# Shaping a minibinder against acylphosphatase

A tyrosine on a surface loop marks this site on acylphosphatase from Magnetococcales, with two arginines nearby. A 79-residue minibinder faces them with its second and fourth helices. All structures and outcomes here are computed, and none was measured in a laboratory.

Target sequence: MTQDLLLHKRLVVVGRVQGVYYRVSTQQEAEKLGVRGWVKNRPDGAVEIEVHGSPSSVAALVAWCQHGPPGARVESVTSDDCPAVEYPDFQIIRP

Starting binder: GPLGPPPRSLEELERRMAEIAREAKSGDDAADDKFELVRRLLRRHPTPENYAKAEELFPKEMAAFMRLDAERKAAEAGQ

Modelled complex:
Amino acid sequence: MTQDLLLHKRLVVVGRVQGVYYRVSTQQEAEKLGVRGWVKNRPDGAVEIEVHGSPSSVAALVAWCQHGPPGARVESVTSDDCPAVEYPDFQIIRP
Amino acid sequence: GPLGPPPRSLEELERRMAEIAREAKSGDDAADDKFELVRRLLRRHPTPENYAKAEELFPKEMAAFMRLDAERKAAEAGQ
């Protein structure tokens, strides 16, 4: 396998996505997929996520984000490139 | 006493769970704090007493933990 192609994405998830265990569920999914980065709640009600991993792992996590955990109602997920940053794991960030 | 501080894992988890339960805070950060304590307690000290304690103190977080833990175990078994 050729080495080293990683994707580095910033996601914004809009909808009824806070108060439904979205962050802990995202962390578990990222750990399963080997994706690194973080997830946090925004004051405007969105969930913001930074993801770093192989193209297939990032694509799988983005696909999961379209639905989230059972209590979530996702209205949109936007994805933009972000700077490459190395994280040792996937963390929930608090304000 | 002369034995020093209580064991850091179980006794400290129990203290933190009691404190957070008494604080009665709401919101996502409080829910995530409760979830993390439930997860630490039950993965490190999976006794019937501790399952009952988690259910009594943090029933919503316990339900979320049981679902996520079952999903994790299923994923590991499918490897």
């Amino acid at each position: 396998m050729t080495q080293d192609l990683l994707l580095h994405k910033r996601l914004v998830v809009v909808g009824r996505v806070q108060g439904v265990y979205y962050r802990v569920s995202t962390q578990q999914e990222a750990e399963k997929l080997g994706v690194r980065g973080w997830v946090k709640n925004r004051p405007d009600g969105a969930v913001e996520i930074e993801v770093h991993g192989s193209p297939s792992s990032v694509a799988a996590l983005v696909a999961w984000c379209q639905h989230g955990p059972p209590g979530a109602r996702v209205e949109s997920v936007t994805s933009d490139d972000c700077p490459a940053v190395e994280y040792p794991d996937f963390q929930i960030i608090r304000p | 006493g002369p034995l020093g501080p209580p064991p850091r894992s179980l006794e400290e988890l129990e203290r933190r769970m009691a404190e957070i339960a008494r604080e009665a805070k709401s919101g996502d950060d409080a829910a995530d704090d409760k979830f993390e304590l439930v997860r630490r307690l039950l993965r490190r000290h999976p006794t019937p007493e501790n399952y009952a304690k988690a259910e009594e103190l943090f029933p919503k977080e316990m339900a979320a933990f049981m679902r996520l833990d079952a999903e994790r175990k299923a994923a590991e078994a499918g490897q």

Each variant is made from the running best and compared with it. Replacements are always in the binder.

## The arginine patch and the face of helix 4

Problem: Binder Asp29, in helix 2, forms a salt bridge with target Arg23 and rests against Arg94. What does p.Asp29Glu do?

Solution: Predicted affinity is lower, so the starting design stays. Glutamate keeps the charge, yet no reliable binding arrangement emerges, suggesting that side-chain length matters here.

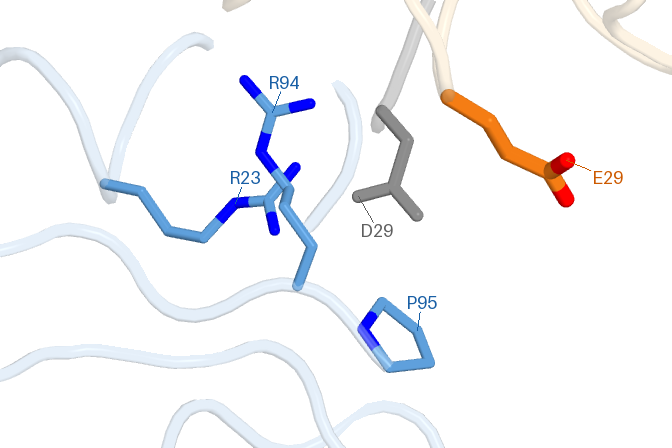
Binder p.Asp29Glu overlaid on the earlier pose near target Arg23 and Arg94, with the old side chain gray, the new one orange and target residues blue. The close-ups each come from a single predicted structure, whose polar contacts are dashed; the text goes by what most predictions agree on, which may be fewer bonds.

Problem: Binder Ala64, in helix 4, lies against the target's loop tyrosine, Tyr21. How does p.Ala64Met fare?

Solution: It is computed to be favorable and joins the running best. Methionine meets the same tyrosine, and its longer, flexible nonpolar chain probably covers the ring more fully.

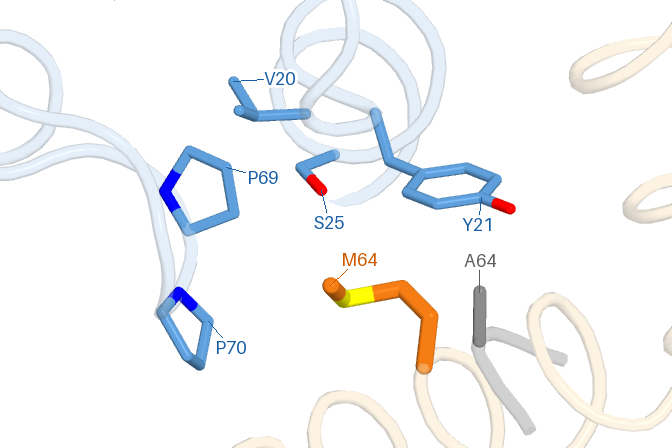
Binder p.Ala64Met near target Val20, Tyr21 and Pro70.

Problem: Farther along helix 4, Ala75 only grazes target Lys32. What follows from p.Ala75Phe?

Solution: Predicted affinity is much higher, and the replacement is carried forward. Phenylalanine settles against Lys32, plausibly because its ring can reach the hydrocarbon stem of the lysine.

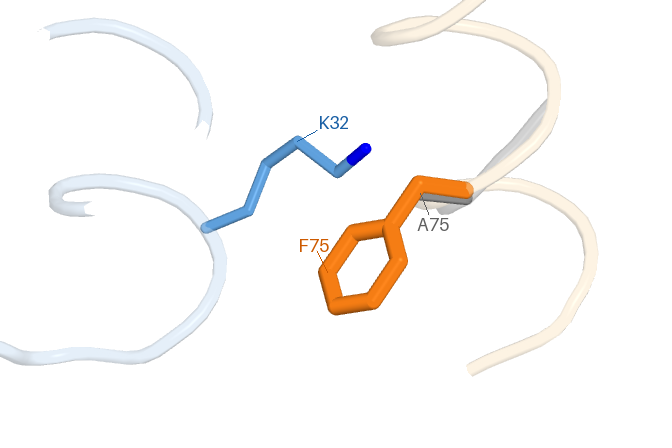
Binder p.Ala75Phe beside target Lys32, with the old binder overlaid on the new pose.

Problem: Binder Asp32, in helix 2, pairs its charge with target Arg23 and touches Val24. What is the effect of p.Asp32Leu?

Solution: The replacement is computed to be unfavorable and is set aside. Leucine lies against target Ile92 and Arg94 instead. Binder Asp28 and Asp29 gain contacts, but Asp29 loses a salt bridge to target Arg94, and binder Glu61 leaves target Tyr21. The losses may outweigh the new packing.

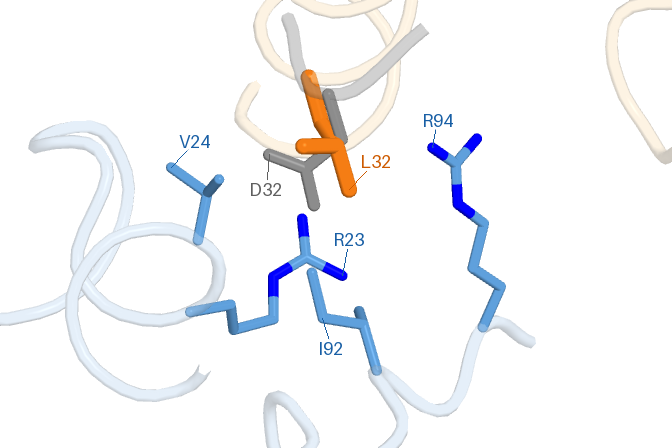
Binder p.Asp32Leu among target Arg23, Val24, Ile92 and Arg94.

Problem: Binder Phe75 leans on target Lys32. How does p.Phe75Arg compare?

Solution: Predicted affinity is far lower, so phenylalanine stays. The binder cannot be placed with confidence, perhaps because a positive charge now faces a positive lysine.

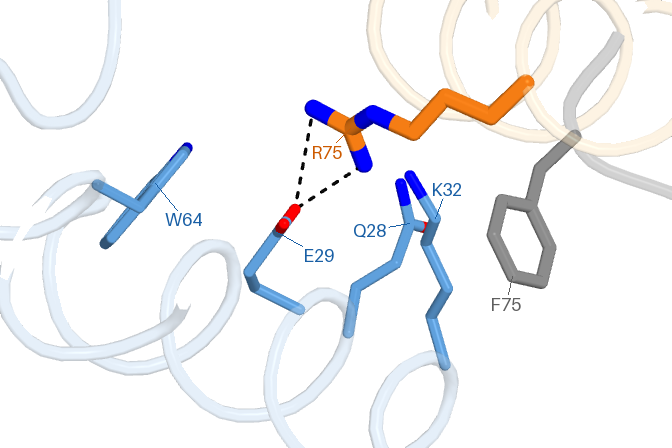
Binder p.Phe75Arg near target Gln28, Glu29, Lys32 and Trp64.

Problem: In helix 4, Glu61 lies against target Tyr21 and hydrogen-bonds to it. Binder Leu68 touches target Ser25 and Gln28, with a backbone hydrogen bond to the latter. What do p.Glu61Asp and p.Leu68Met do together?

Solution: The pair is computed to be strongly unfavorable, and neither is kept. The shorter Asp61 retains the hydrogen bond but not the packing, while Met68 trades Ser25 for target Val24. In helix 2, Asp28 loses its bonds to target Gly19 and Asn41, and Asp29 its bridge to Arg94. Neither replacement can be blamed alone.

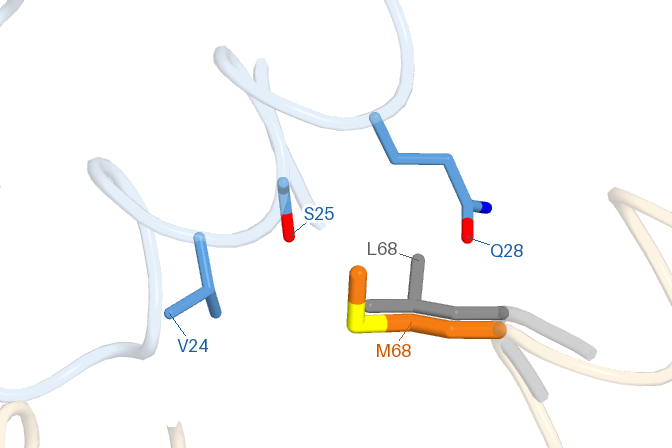
Binder p.Leu68Met beside target Val24, Ser25 and Gln28.

## Helix 2 and the loop before it

Problem: Binder Ser26 sits in a loop without lasting target contact, while Asp32 meets target Arg23 and Val24. What happens with p.Ser26Pro plus p.Asp32Leu?

Solution: Predicted affinity is higher, and both enter the running best. Leu32 again meets target Ile92 and Arg94, and binder Glu36 takes over from Asp29 in bridging to Arg94. Leucine alone was unfavorable, so proline makes the difference, although it has no stable target contact either. It may stiffen the loop in a way that suits the leucine.

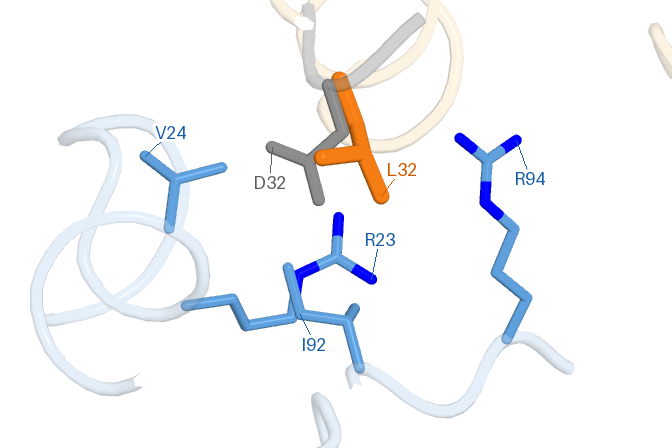
Binder p.Asp32Leu with target Arg23, Val24, Ile92 and Arg94.

Problem: Binder Leu32 rests on target Ile92 and Arg94, and binder Met64 on target Tyr21. How does p.Leu32Asp with p.Met64Val fare?

Solution: This variant has much lower predicted affinity and is dropped. Asp32 regains target Arg23 and Val24, and Val64 still touches Tyr21, but the binder shifts and its Asp28 loses its hydrogen bonds. Reduced nonpolar packing at either position could contribute.

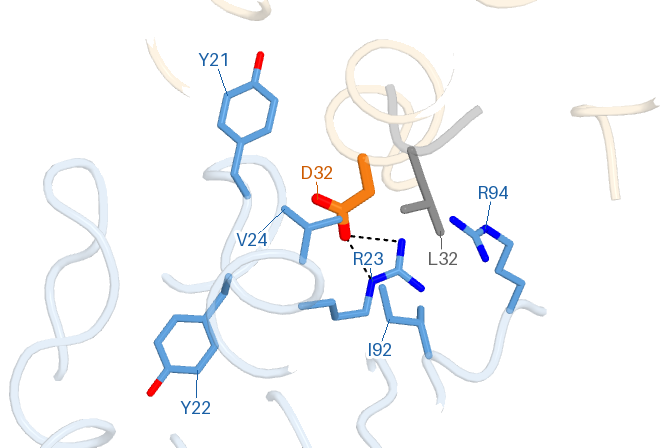
Binder p.Leu32Asp near target Arg23, Val24, Ile92 and Arg94.

## Around the target's tyrosine and arginines

Problem: Binder Glu61 holds target Tyr21 through packing and a hydrogen bond. What does p.Glu61Tyr bring?

Solution: It is computed to be highly unfavorable, and glutamate remains. No dependable complex is predicted. A bulky ring may be unable to reproduce the hydrogen-bond geometry of the flexible acid.

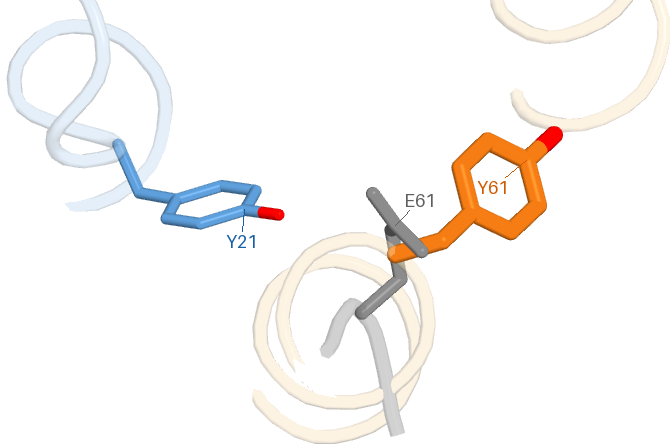
Binder p.Glu61Tyr overlaid on the earlier pose beside target Tyr21.

Problem: Binder Leu32 contacts target Ile92 and Arg94. What about p.Leu32Arg?

Solution: Predicted affinity falls sharply, so leucine is retained. The binder's placement becomes uncertain, and repulsion from target Arg23 and Arg94 is a likely cause.

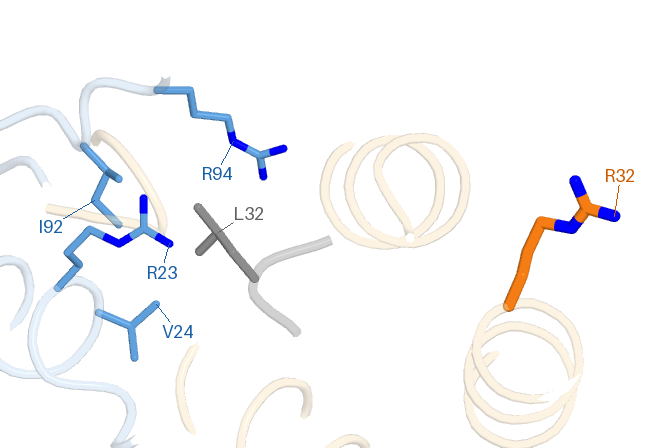
Binder p.Leu32Arg overlaid on the earlier pose near target Arg23, Ile92 and Arg94.

Problem: In helix 2, Asp29 now bridges to target Arg23 and touches Pro95, while binder Arg39 just brushes target Gln27. What comes of p.Asp29Tyr with p.Arg39Thr?

Solution: Together they are computed to be very unfavorable and are discarded. There is no trustworthy structure to inspect. Losing the acid beside Arg23 is a plausible explanation, but the threonine's share is unknown.

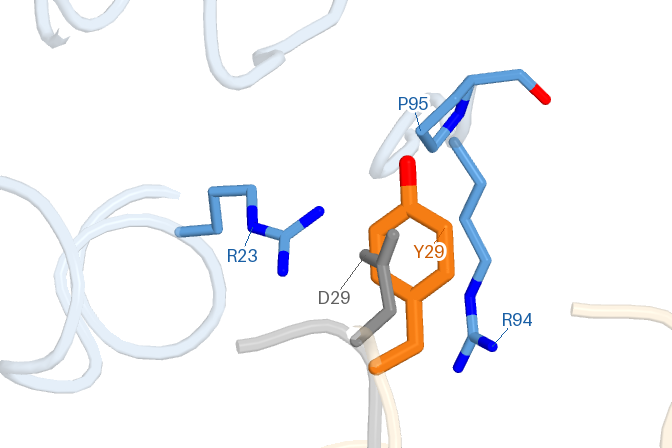
Binder p.Asp29Tyr overlaid on the earlier pose near target Arg23, Arg94 and Pro95.

Problem: Binder Met64 sits against target Tyr21. How does p.Met64Glu change things?

Solution: Predicted affinity is much lower, and methionine stays. No clear binding mode is found. Alanine, methionine and valine all packed here, which suggests that a charge is costly to bury against the ring.

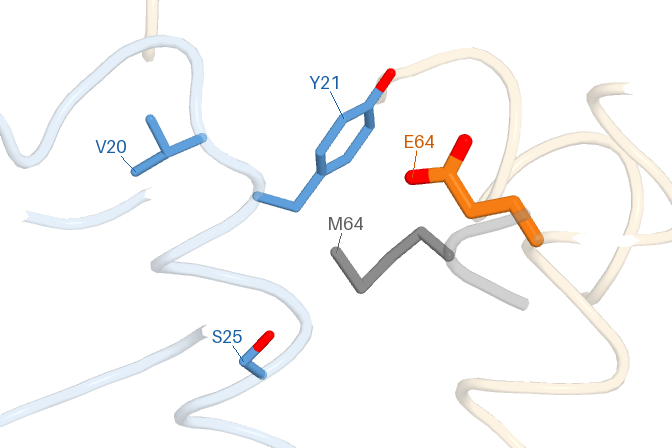
Binder p.Met64Glu overlaid on the earlier pose near target Val20, Tyr21 and Ser25.

## Helix 4 beside target Gln28

Problem: Binder Arg72 makes only glancing contact with target Gln28. What does p.Arg72Asn do?

Solution: The computed effect is strongly unfavorable, so arginine is kept. Asn72 skims target Gln28 and Lys32. Farther away, binder Ala31 and Glu61 leave target Tyr21 as binder Phe35 meets it, and binder Lys25 nears the like-charged target Arg94. The local contacts do not explain so large an effect.

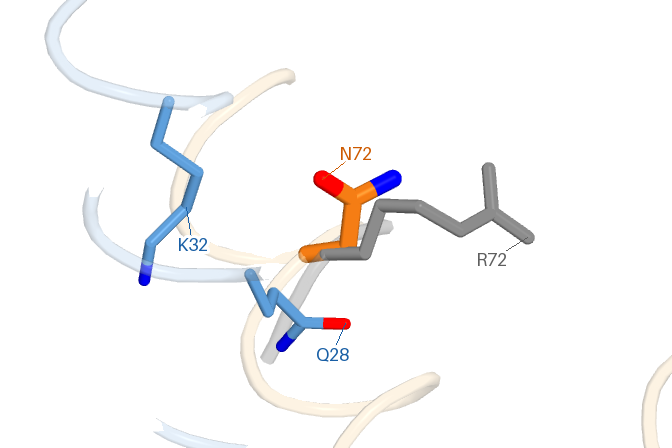
Binder p.Arg72Asn beside target Gln28 and Lys32.

Problem: Binder Leu68 now nestles among target Val24, Ser25 and Gln28, keeping its backbone hydrogen bond to Gln28. How does p.Leu68Tyr fare?

Solution: With far lower predicted affinity, the variant is set aside. It yields no convincing complex, possibly because a rigid ring with a hydroxyl is too large for this space.

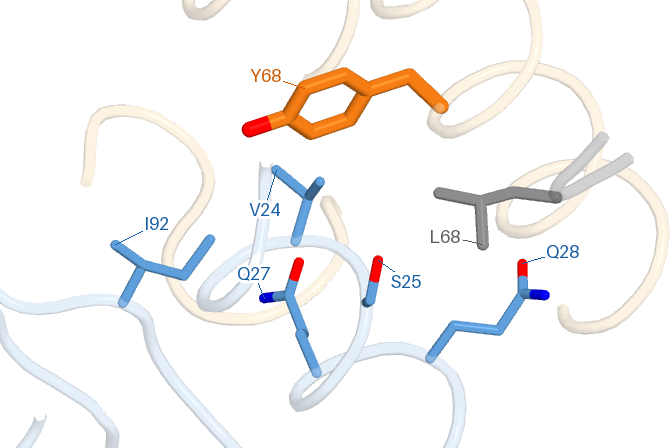
Binder p.Leu68Tyr overlaid on the earlier pose near target Val24, Ser25 and Gln28.

## Helix 2 beside target Arg23

Problem: Binder Asp28 hydrogen-bonds to target Asn41 and the backbone of Gly19, and holds Arg23 through a salt bridge and a backbone hydrogen bond. What follows from p.Asp28Thr?

Solution: Predicted affinity is lower, and aspartate remains. Threonine makes no lasting target contact, probably because a neutral hydroxyl cannot stand in for a carboxylate in this network.

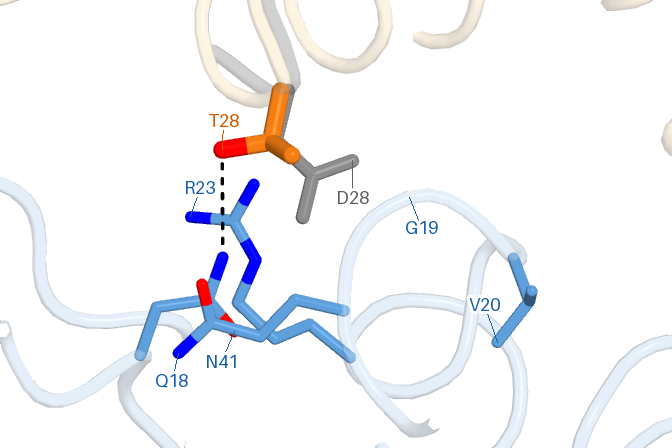
Binder p.Asp28Thr near target Gly19, Arg23 and Asn41.

Problem: Binder Leu32 lies against target Ile92 and Arg94. What does p.Leu32Asp do alone, with binder Pro26 in place?

Solution: It is computed to be very unfavorable and is not adopted. Asp32 recovers the Arg23 salt bridge and Val24 contact on the target, but binder Glu36 loses target Arg94 and binder Leu68 loses Val24. Aspartate was preferred with Ser26 and leucine is preferred with Pro26, so the two positions appear coupled.

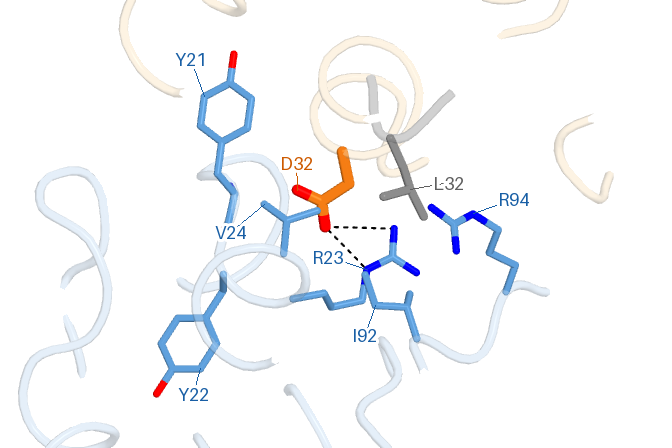
Binder p.Leu32Asp among target Arg23, Val24, Ile92 and Arg94.

## The binder's glutamates

Problem: Glu71, in helix 4, hardly reaches target Gln28. What is the effect of p.Glu71Leu?

Solution: Predicted affinity drops steeply, so glutamate stays. The binding arrangement becomes uncertain, a result the faint original contact does not account for.

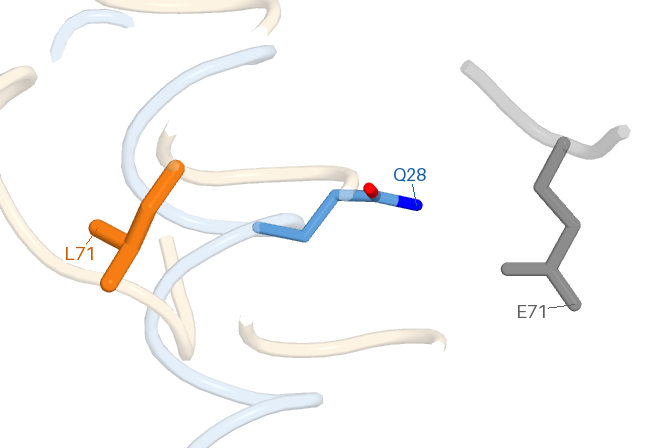
Binder p.Glu71Leu overlaid on the earlier pose beside target Gln28.

Problem: In helix 4, Lys60 grazes target Tyr21, while Glu61 rests on it and hydrogen-bonds to it. How do p.Lys60Tyr and p.Glu61Gly fare together?

Solution: The pair is computed to be highly unfavorable and is dropped. No reliable placement emerges. Glycine removes the bonding side chain and may weaken the helix, though the new tyrosine could also contribute.

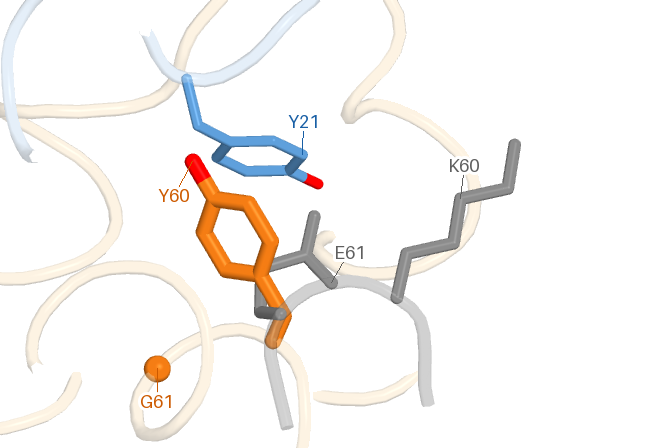
Binder p.Lys60Tyr and p.Glu61Gly overlaid on the earlier pose beside target Tyr21.

Problem: Glu36, in helix 2, forms a salt bridge with target Arg94. What happens with p.Glu36Asn?

Solution: Predicted affinity is much lower, leaving the running best unchanged. Asn36 has no persistent target contact, and binder Ala31 and Glu61 leave target Tyr21 while binder Phe35 gains it. The shorter, neutral amide presumably lacks the reach and charge to hold Arg94.

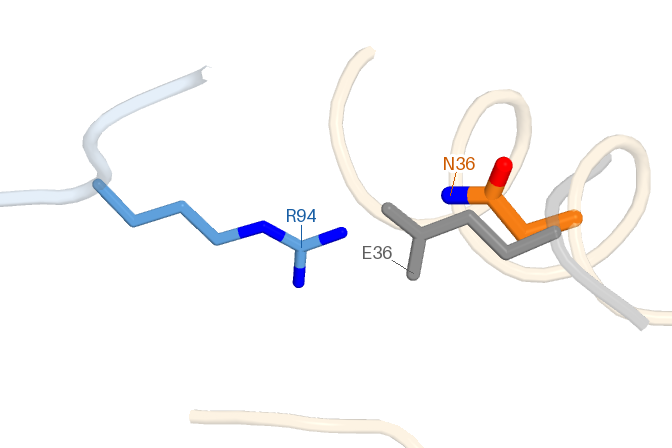
Binder p.Glu36Asn beside target Arg94.

## The whole interface

The best design carries p.Ser26Pro, p.Asp32Leu, p.Ala64Met and p.Ala75Phe. Its interface is modelled with confidence, and its predicted affinity is far higher than that of the start.

Final binder: GPLGPPPRSLEELERRMAEIAREAKPGDDAALDKFELVRRLLRRHPTPENYAKAEELFPKEMAMFMRLDAERKAFEAGQ

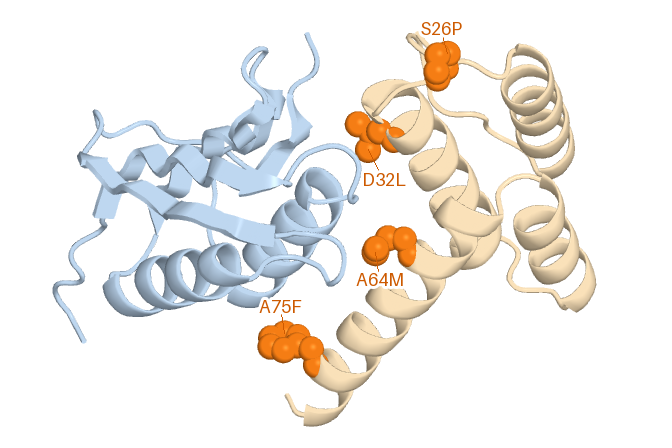
The final complex, with the target pale blue, the binder pale orange and side chains that differ from the start as orange spheres.

On helix 2, the predictions favor acids facing the target's arginines: Asp28 for target Gly19, Arg23 and Asn41, Asp29 for Arg23, and Asp33 and Glu36 for Arg94. Among these acids they favor Leu32 against target Ile92 and Arg94, provided the binder's loop carries Pro26. Binder Ala31 and Phe35 add packing on target Tyr21 and Val24, though, like Asp33, they were never varied.

On helix 4, they favor a hydrogen-bonding Glu61 and a nonpolar Met64 at target Tyr21, an aliphatic Leu68 among target Val24, Ser25 and Gln28, and an aromatic Phe75 on target Lys32. Binder Glu71 and Arg72 are preferred to the alternatives tried, despite their faint contacts. The predictions argue against arginine at binder positions 32 and 75, glutamate at 29 and 64, tyrosine at 61 and 68, and giving up the acids at 28 and 36.